Scientist: The residue that catches my eye is a target isoleucine, set between two prolines in a loop. The target is a bacterial PAS fold-4 domain-containing protein: MNEVVYTIDAGDRLFSANDAWDRFASENSSPHLNANTVCHRLLWDFIQDSETCLLHATLLGRVRSGRSIRNLPFRCDSPGLRRFMEMDITDLGDGIIEYRCRLIKTEVREPVPLLADSVRADERLLRMCSWCKKIDAGNNVWLEIEDFILRRNLFAAQPIPRITHTICDTCVKLLDDQT

The starting design is a three-helix minibinder: SRAERVLEELYRRLGEEWERHGGNVKAAREAAYEVTEEMIREHPDLRIELAYALIMYLSFLSNLP

Structure prediction before any mutation:
């Protein structure tokens, strides 16, 4: 897979995205999130929680002050694949910041077995780490989503639980080492 | 297979909701929950697959790579 590359301008708007961006969006069943549709939008329009926004703003502040971010691990999964990725965030000049993302490793996810008729789950909020994509299982335990489903019978009833995003302690430490 | 066809239909409907809402991410996320619940009612035996696909779609929509 070629590197996925996009840029933002000095106003934090998506400025450009390469051909690999479009292919990656399609591989994630989201061809409508192509370069033409995302460019000119604020980066912040695509981030749903304040903790993740603050983290991105902190990283950008460091880059804009002259310190590049290199080899920052993150996840960007699909239903069938765990994708272990790294990003570089660099200042290209004239207010343009580049995000360069590369695939390091993939793991095929094991299918989650269908659960037999089960107790209906309450509507509730799942906390997903924006960086490693694990789910908060309580007591500082973060699980891969398929393991969480097995332990919690998560989708046994309707409605489907809502998702909110945060940053887990492991990823906070990784990102603090960069900032 | 039927599961693949149903998931393709889910993704098609999700794209339609994105366009209907003019790329408003918050509105598209809300619509994604509604579409997926409807699809689950249509295909209850694929509840896990549909819910999982929704989770991954929302994850992608919420934090670009």
């Amino acid at each position: 897979m070629n590197e996925v590359v996009y840029t933002i301008d000095a106003g934090d708007r998506l400025f450009s995205a390469n051909d690999a961006w479009d292919r990656f969006a399609s591989e994630n069943s989201s061809p409508h999130l192509n370069a033409n549709t995302v460019c000119h939008r604020l980066l912040w329009d695509f981030i749903q929680d304040s903790e993740t926004c603050l983290l991105h703003a902190t990283l950008l502040g460091r880059v804009r002050s002259g310190r590049s971010i290199r080899n920052l691990p993150f996840r960007c999964d699909s239903p069938g694949l765990r994708r272990f990725m790294e990003m570089d965030i660099t200042d290209l000049g004239d207010g343009i910041i580049e995000y360069r993302c590369r695939l390091i490793k993939t793991e095929v996810r094991e299918p989650v077995p269908l659960l037999a008729d089960s107790v209906r789950a309450d509507e509730r909020l799942l906390r997903m780490c924006s960086w490693c994509k694990k789910i908060d299982a309580g007591n500082n335990v973060w699980l891969e989503i398929e393991d969480f489903i097995l332990r919690r019978n998560l989708f046994a009833a309707q409605p489907i639980p809502r998702i909110t995003h945060t940053i887990c302690d492991t990823c906070v430490k990784l990102l603090d080492d960069q900032t | 297979s039927r599961a693949e066809r149903v998931l393709e239909e889910l993704y098609r409907r999700l794209g339609e909701e994105w366009e209907r809402h003019g790329g408003n991410v918050k509105a598209a996320r809300e619509a994604a929950y509604e579409v997926t619940e409807e699809m689950i009612r249509e295909h209850p035996d694929l509840r896990i697959e549909l819910a999982y696909a929704l989770i991954m779609y929302l994850s992608f929509l919420s934090n670009l790579p």

Colleague: That is target I160, which binder helices 2 and 3 both touch. All the structures and binding effects here are computed, not measured.

Scientist: Does the binder variant W18Q+E37Y+A53G+I55M retain, exceed or fall short of the starting design's predicted binding?

Colleague: It is predicted to fall short, and has no reliable pose. W18 lay against target H32 and L33, E37 bonded to the target's I160 backbone, and I55 met target I145, F155 and I163. A53 only grazed the target, but glycine may loosen helix 3. The start remains our working design.

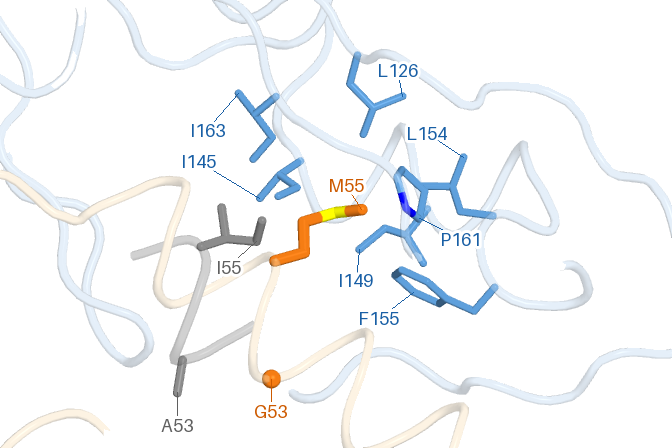
I55M and A53G near target I145, F155 and I163, with old side chains gray, new ones orange and target residues blue. Here and below, any dashes link polar atoms that lie close in one sampled model; the text counts only contacts that most of the models share.

Scientist: True or false: W18F+A51L+I55Y+M56Y would favor binding.

Colleague: True, as predicted, so this becomes the working design. In helix 3, L51 adds target I149 and L154, Y55 reaches target L126 and hydrogen-bonds to the P161 backbone, and Y56 bonds to target E146. F18 adds target T37, while Y52 loses target R109. Larger side chains plausibly fill the hydrophobic surface better, though no mutation can be credited alone.

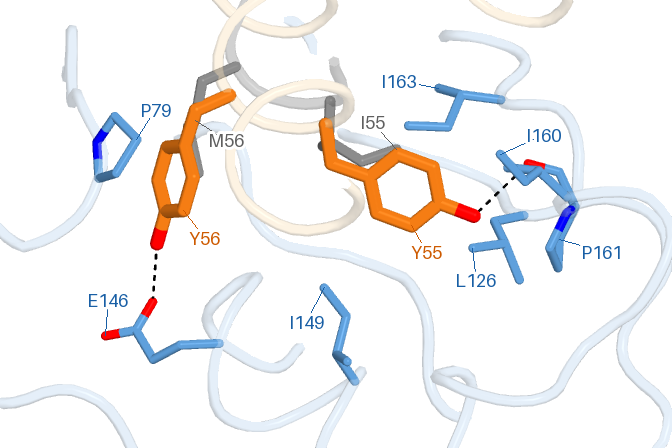
I55Y and M56Y beside target L126, E146, I149 and P161.

Scientist: Suppose I claim V25M+Y57T makes a better predicted binder. Do you agree?

Colleague: I disagree; predicted binding is far worse, with no dependable pose. V25 rested on target F46, and Y57 both packed against and hydrogen-bonded to target H32. Threonine is probably too short for that job, and methionine may crowd the other contact.

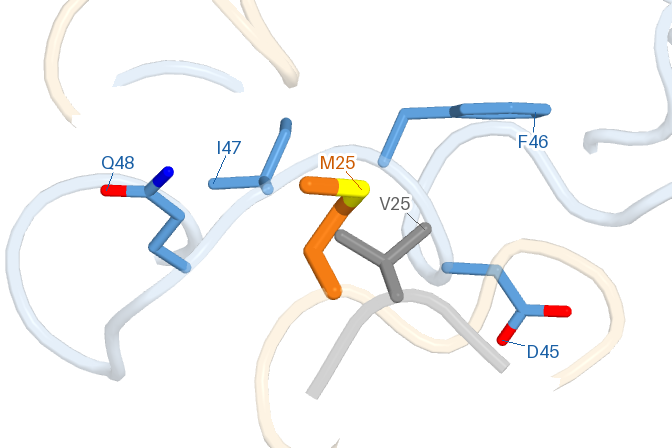
V25M near target F46 and Q48.

Scientist: Is Y11Q+E37D+Y56M+L64A predicted to bind less well than the working design?

Colleague: Yes, much weaker binding is predicted, and the placement is uncertain. Y11 touched target S29, and E37 paired with target R162. Methionine cannot reproduce Y56's bond to target E146, and alanine offers little to replace L64 against target W21, L43 and F46. The losses may compound.

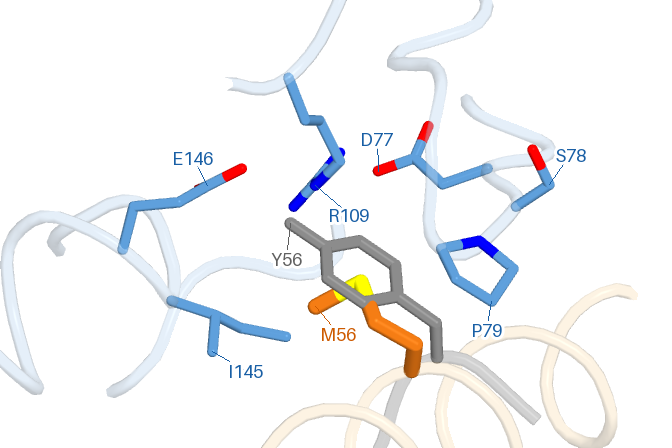
Y56M beside target P79, I145 and E146.

Scientist: Would N24D strengthen the binder's modelled grip?

Colleague: No, predicted binding stays roughly where it was, so we keep asparagine. Either residue in this loop only brushes target R41, and the added negative charge forms no salt bridge.

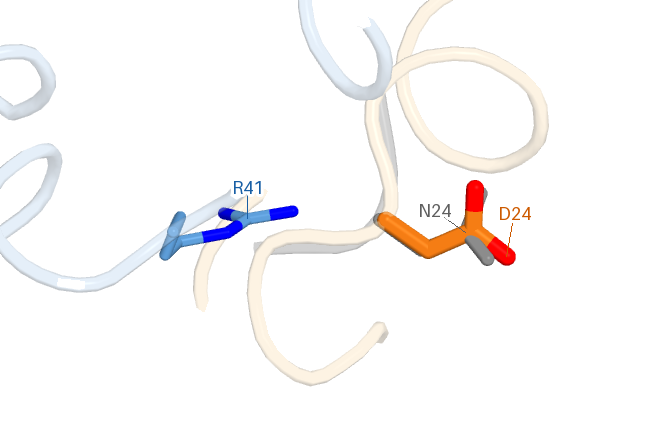
N24D near target R41.

Scientist: Does L7K retain, exceed or fall short of the working design's computed binding?

Colleague: It retains it in the prediction, and is not adopted. Neither side chain at this helix 1 position makes lasting target contact. Binder R47 loses a bond to the target's F155 backbone, apparently at little cost.

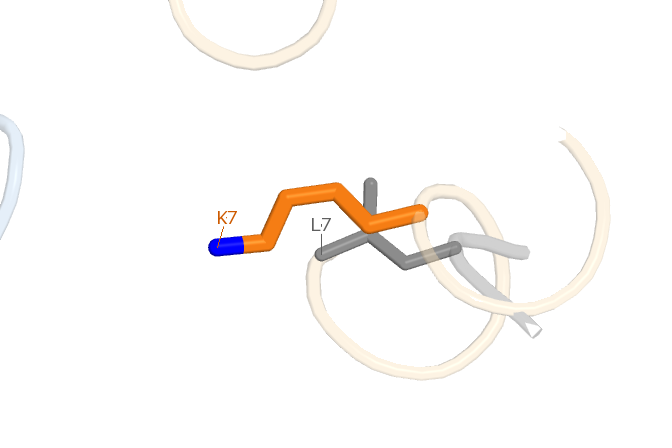
L7K, with no target residue close enough to draw.

Scientist: True or false: I48E would favor binding.

Colleague: True in the model, and we carry it forward. This helix 3 position keeps target F155 but gives up L114. Binder R47 gains a bond to the target's A157 backbone, while N63 loses one to target H56. Glutamate may suit a partly exposed edge, but the contacts don't clearly explain the gain.

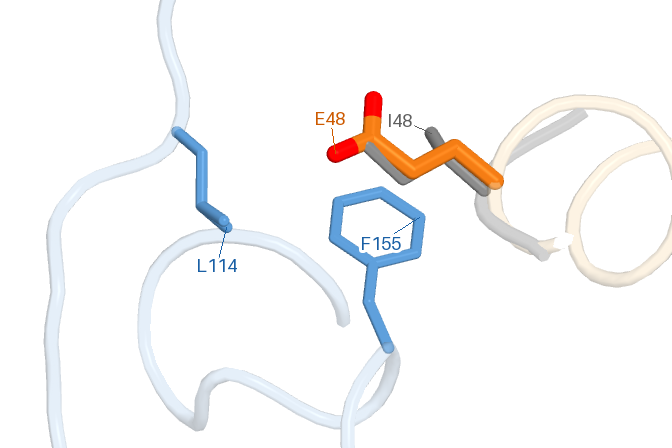
I48E near target L114 and F155.

Scientist: My claim is that R47Y+F60Q+S62L+P65F has better modelled binding. Agree or disagree?

Colleague: Disagree; it is predicted to bind far worse, and the binder shifts. Y47 lacks arginine's bonds to the target backbone at F155 and A157. F60 sat among target F24, L33 and C76, whereas Q60 meets only K133. L62 and F65 both settle against target W21, but these new contacts apparently cannot compensate.

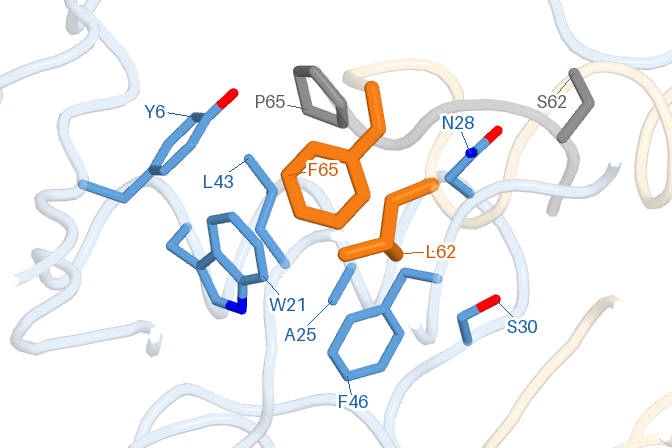
P65F and S62L near target Y6, W21, A25 and L43.

Scientist: Is L64Y expected to bind less well?

Colleague: Yes, weaker binding is predicted. In the binder's tail, leucine packed on target W21 and F46. Tyrosine bonds to the W21 backbone and reaches F24 but leaves F46, and binder S62 loses its backbone bond to target Q48. The larger ring seems to disturb the tail's fit.

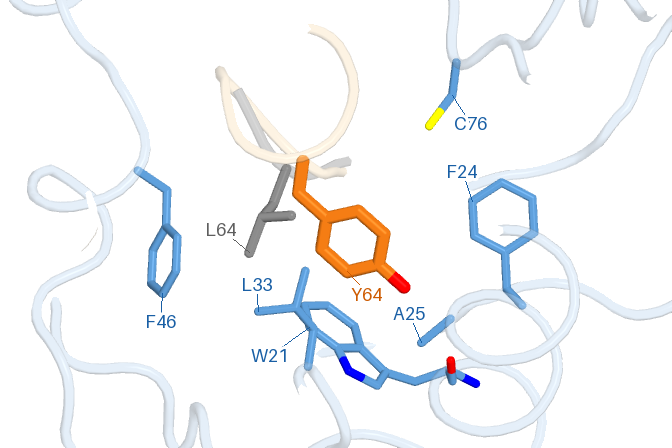
L64Y among target W21, F24 and F46.

Scientist: Would G15A tighten the predicted grip?

Colleague: No, computed binding is about unchanged, so glycine stays. The added methyl on helix 1 turns a glancing contact with target H32 into packing, perhaps too little to matter.

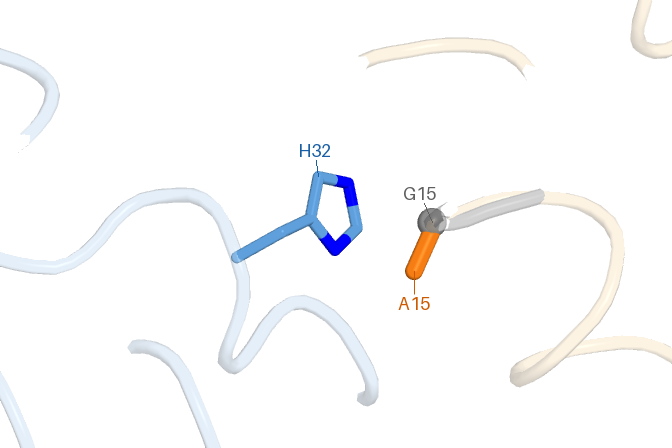
G15A beside target H32.

Scientist: Does V25P+K26E+L51N+F60V match, exceed or fall short of the working design?

Colleague: Its predicted binding falls far short, with no trustworthy pose. Proline could distort helix 2 beside target F46, and K26E reverses a charge near target Q48. Asparagine is polar where L51 met target L154, F155 and I160, and valine lacks F60's reach toward target F24 and C76. Any of these could contribute.

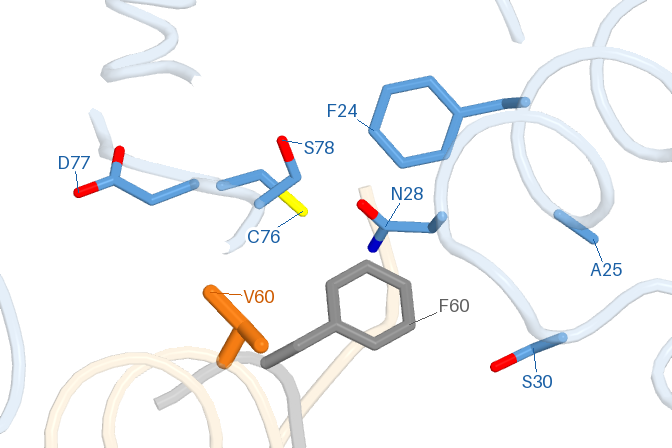
F60V near target F24, N28, S30 and C76.

Scientist: True or false: A27E+R47K would favor binding.

Colleague: True, the prediction improves, and both join the working design. Yet E27, in helix 2, has no persistent target contact, and K47 lacks arginine's backbone bonds in this model. Binder K26 newly bonds to the target backbone at W44 and I47 and packs on D45. The benefit may be indirect; the mutated residues' own contacts don't explain it.

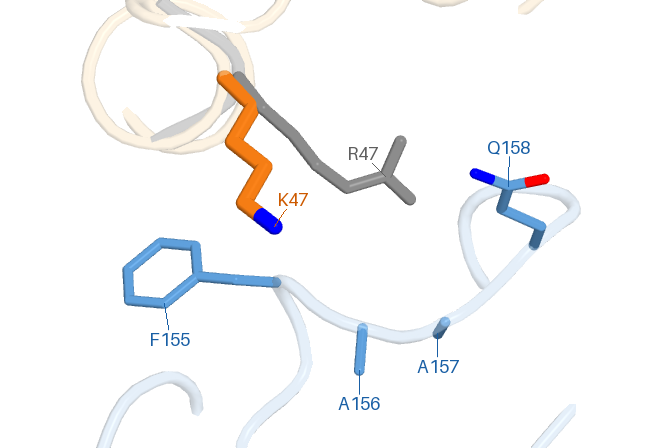
R47K near target F155, A157 and Q158.

Scientist: Would you agree that E37D+L61M+S62Y+N63F improves computed binding?

Colleague: No, it is predicted to bind worse. Y62 gains bonds to target Q48 and D49, and F63 reaches target W21 and F46. But the shorter D37 loses the salt bridge to target R162 and the bond to I160, M61 leaves target L33, and N63's bond to target S130 disappears. Those losses may outweigh the additions.

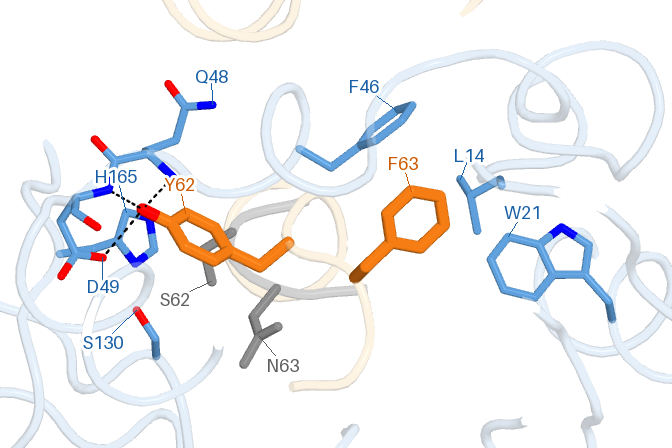
S62Y and N63F near target W21, F46, Q48 and D49.

Scientist: Is Y11I+R29H+E30V+Y33F expected to bind less well?

Colleague: No, better binding is predicted, and this becomes the working design. I11 adds target P31. In helix 2, H29 bonds to target Q48 and the I163 backbone, while F33 loses tyrosine's bond to that backbone and packs on I163. Histidine may be taking over the hydroxyl's role. V30 gives up a salt bridge to target R162, though E37 keeps its own.

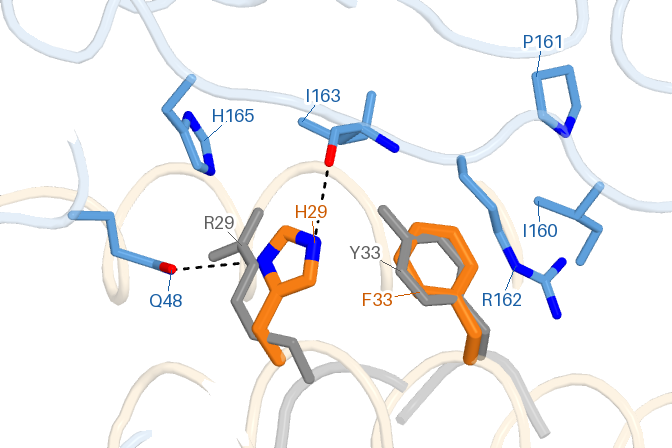
Y33F and R29H beside target Q48, I160, R162 and I163.

Scientist: Would G15L+K26Y strengthen the modelled grip?

Colleague: No, the predicted grip is far weaker, and no pose is convincing. Position 15 tolerated alanine, but leucine may be too bulky beside target H32. Tyrosine also replaces the lysine that bonded to the target's Q48 backbone, so the cause is unresolved.

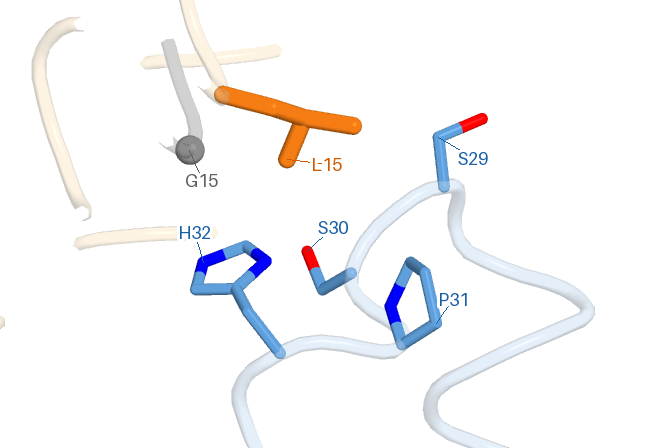
G15L near target S30, P31 and H32.

Scientist: Does F18W+H29R+F33R+P65L retain, exceed or fall short of the working design's predicted binding?

Colleague: It is computed to fall far short, without a secure pose. W18 and R29 were both compatible with the starting pose, which casts some suspicion on the others. R33 puts a positive charge where phenylalanine touched target R162, and L65 replaces the proline nestled against target W21, F24 and F74.

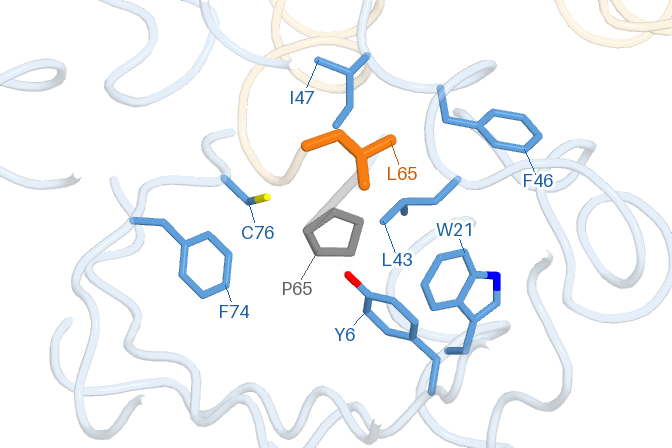
P65L laid onto the earlier design's pose, near target Y6, W21 and F74.

Scientist: True or false: H29K+E37K+Y55Q+Y57S would favor binding.

Colleague: False; it is predicted to disfavor binding strongly, leaving the pose uncertain. K29 replaces the histidine linking target Q48 and I163, and K37 could repel target R162. Glutamine likely cannot fill Y55's hydrophobic pocket, and serine lacks the ring Y57 laid against target H32.

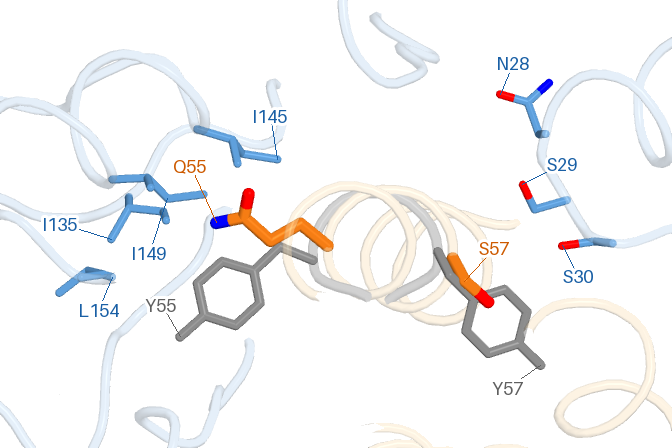
Y55Q and Y57S laid onto the earlier design's pose, near target S30, I135, I145 and I149.

Scientist: I claim Y52F+L54M is predicted to bind better. Agree or disagree?

Colleague: Disagree; modelled binding is far worse. Without the hydroxyl, F52 leaves target P79 and E146 for V112, and M54 loses leucine's contact with target I160. Binder H29 and K47 also lose bonds to the target backbone. These conservative swaps seem to unsettle how helix 3 sits.

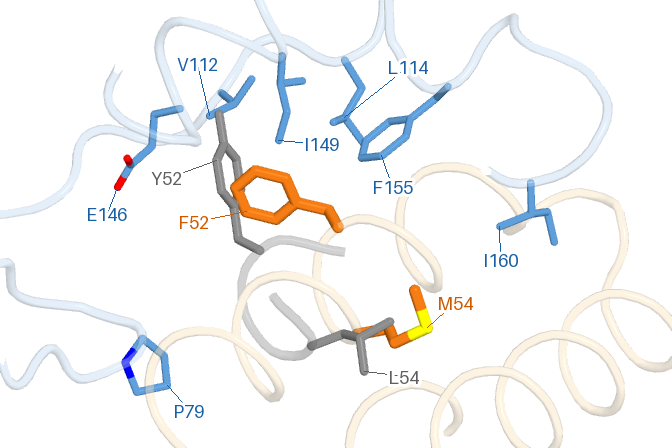
Y52F and L54M near target P79, V112, E146 and I160.

Scientist: Which design comes out best overall?

Colleague: The one combining W18F+A51L+I55Y+M56Y, I48E, A27E+R47K and Y11I+R29H+E30V+Y33F. It is predicted to bind far better than the start, with a confidently modelled interface: SRAERVLEELIRRLGEEFERHGGNVKEAHVAAFEVTEEMIREHPDLKEELLYALYYYLSFLSNLP

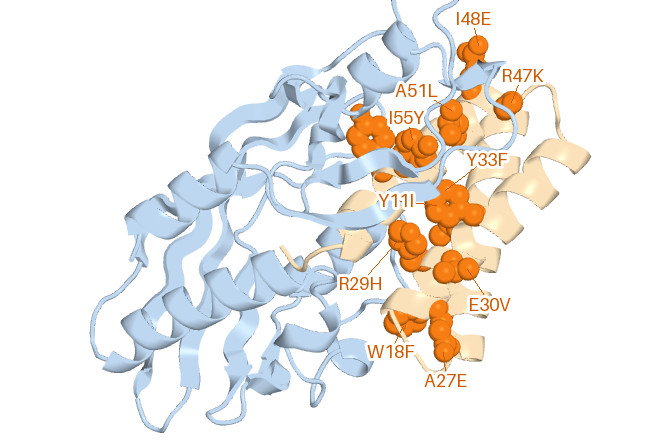
The final complex, with the target pale blue, the binder pale orange and side chains differing from the start as orange spheres.

Scientist: So what does this target want from a binder?

Colleague: The predictions favor substantial hydrophobic side chains on helix 3: L51, L54 and Y55 around target I149, L154 and I160, and F60 against target F24 and C76. Tyrosines suit places where packing meets polar groups, with Y52 and Y56 near target E146 and Y57 at target H32.

On helix 2, they favor H29 and F33 at target I163, and a glutamate at 37 long enough to reach target R162. The tail does well with compact, nonpolar L64 and P65 by target W21. Positions 7 and 24 tolerate the charges tried, and 48 prefers glutamate to isoleucine.

They argue against tyrosine at 64, and probably against bulk at 15, small or polar replacements for the packed leucines and aromatics, and positive charge facing target R162. Most of those mutations came in groups, so their individual effects remain inferences.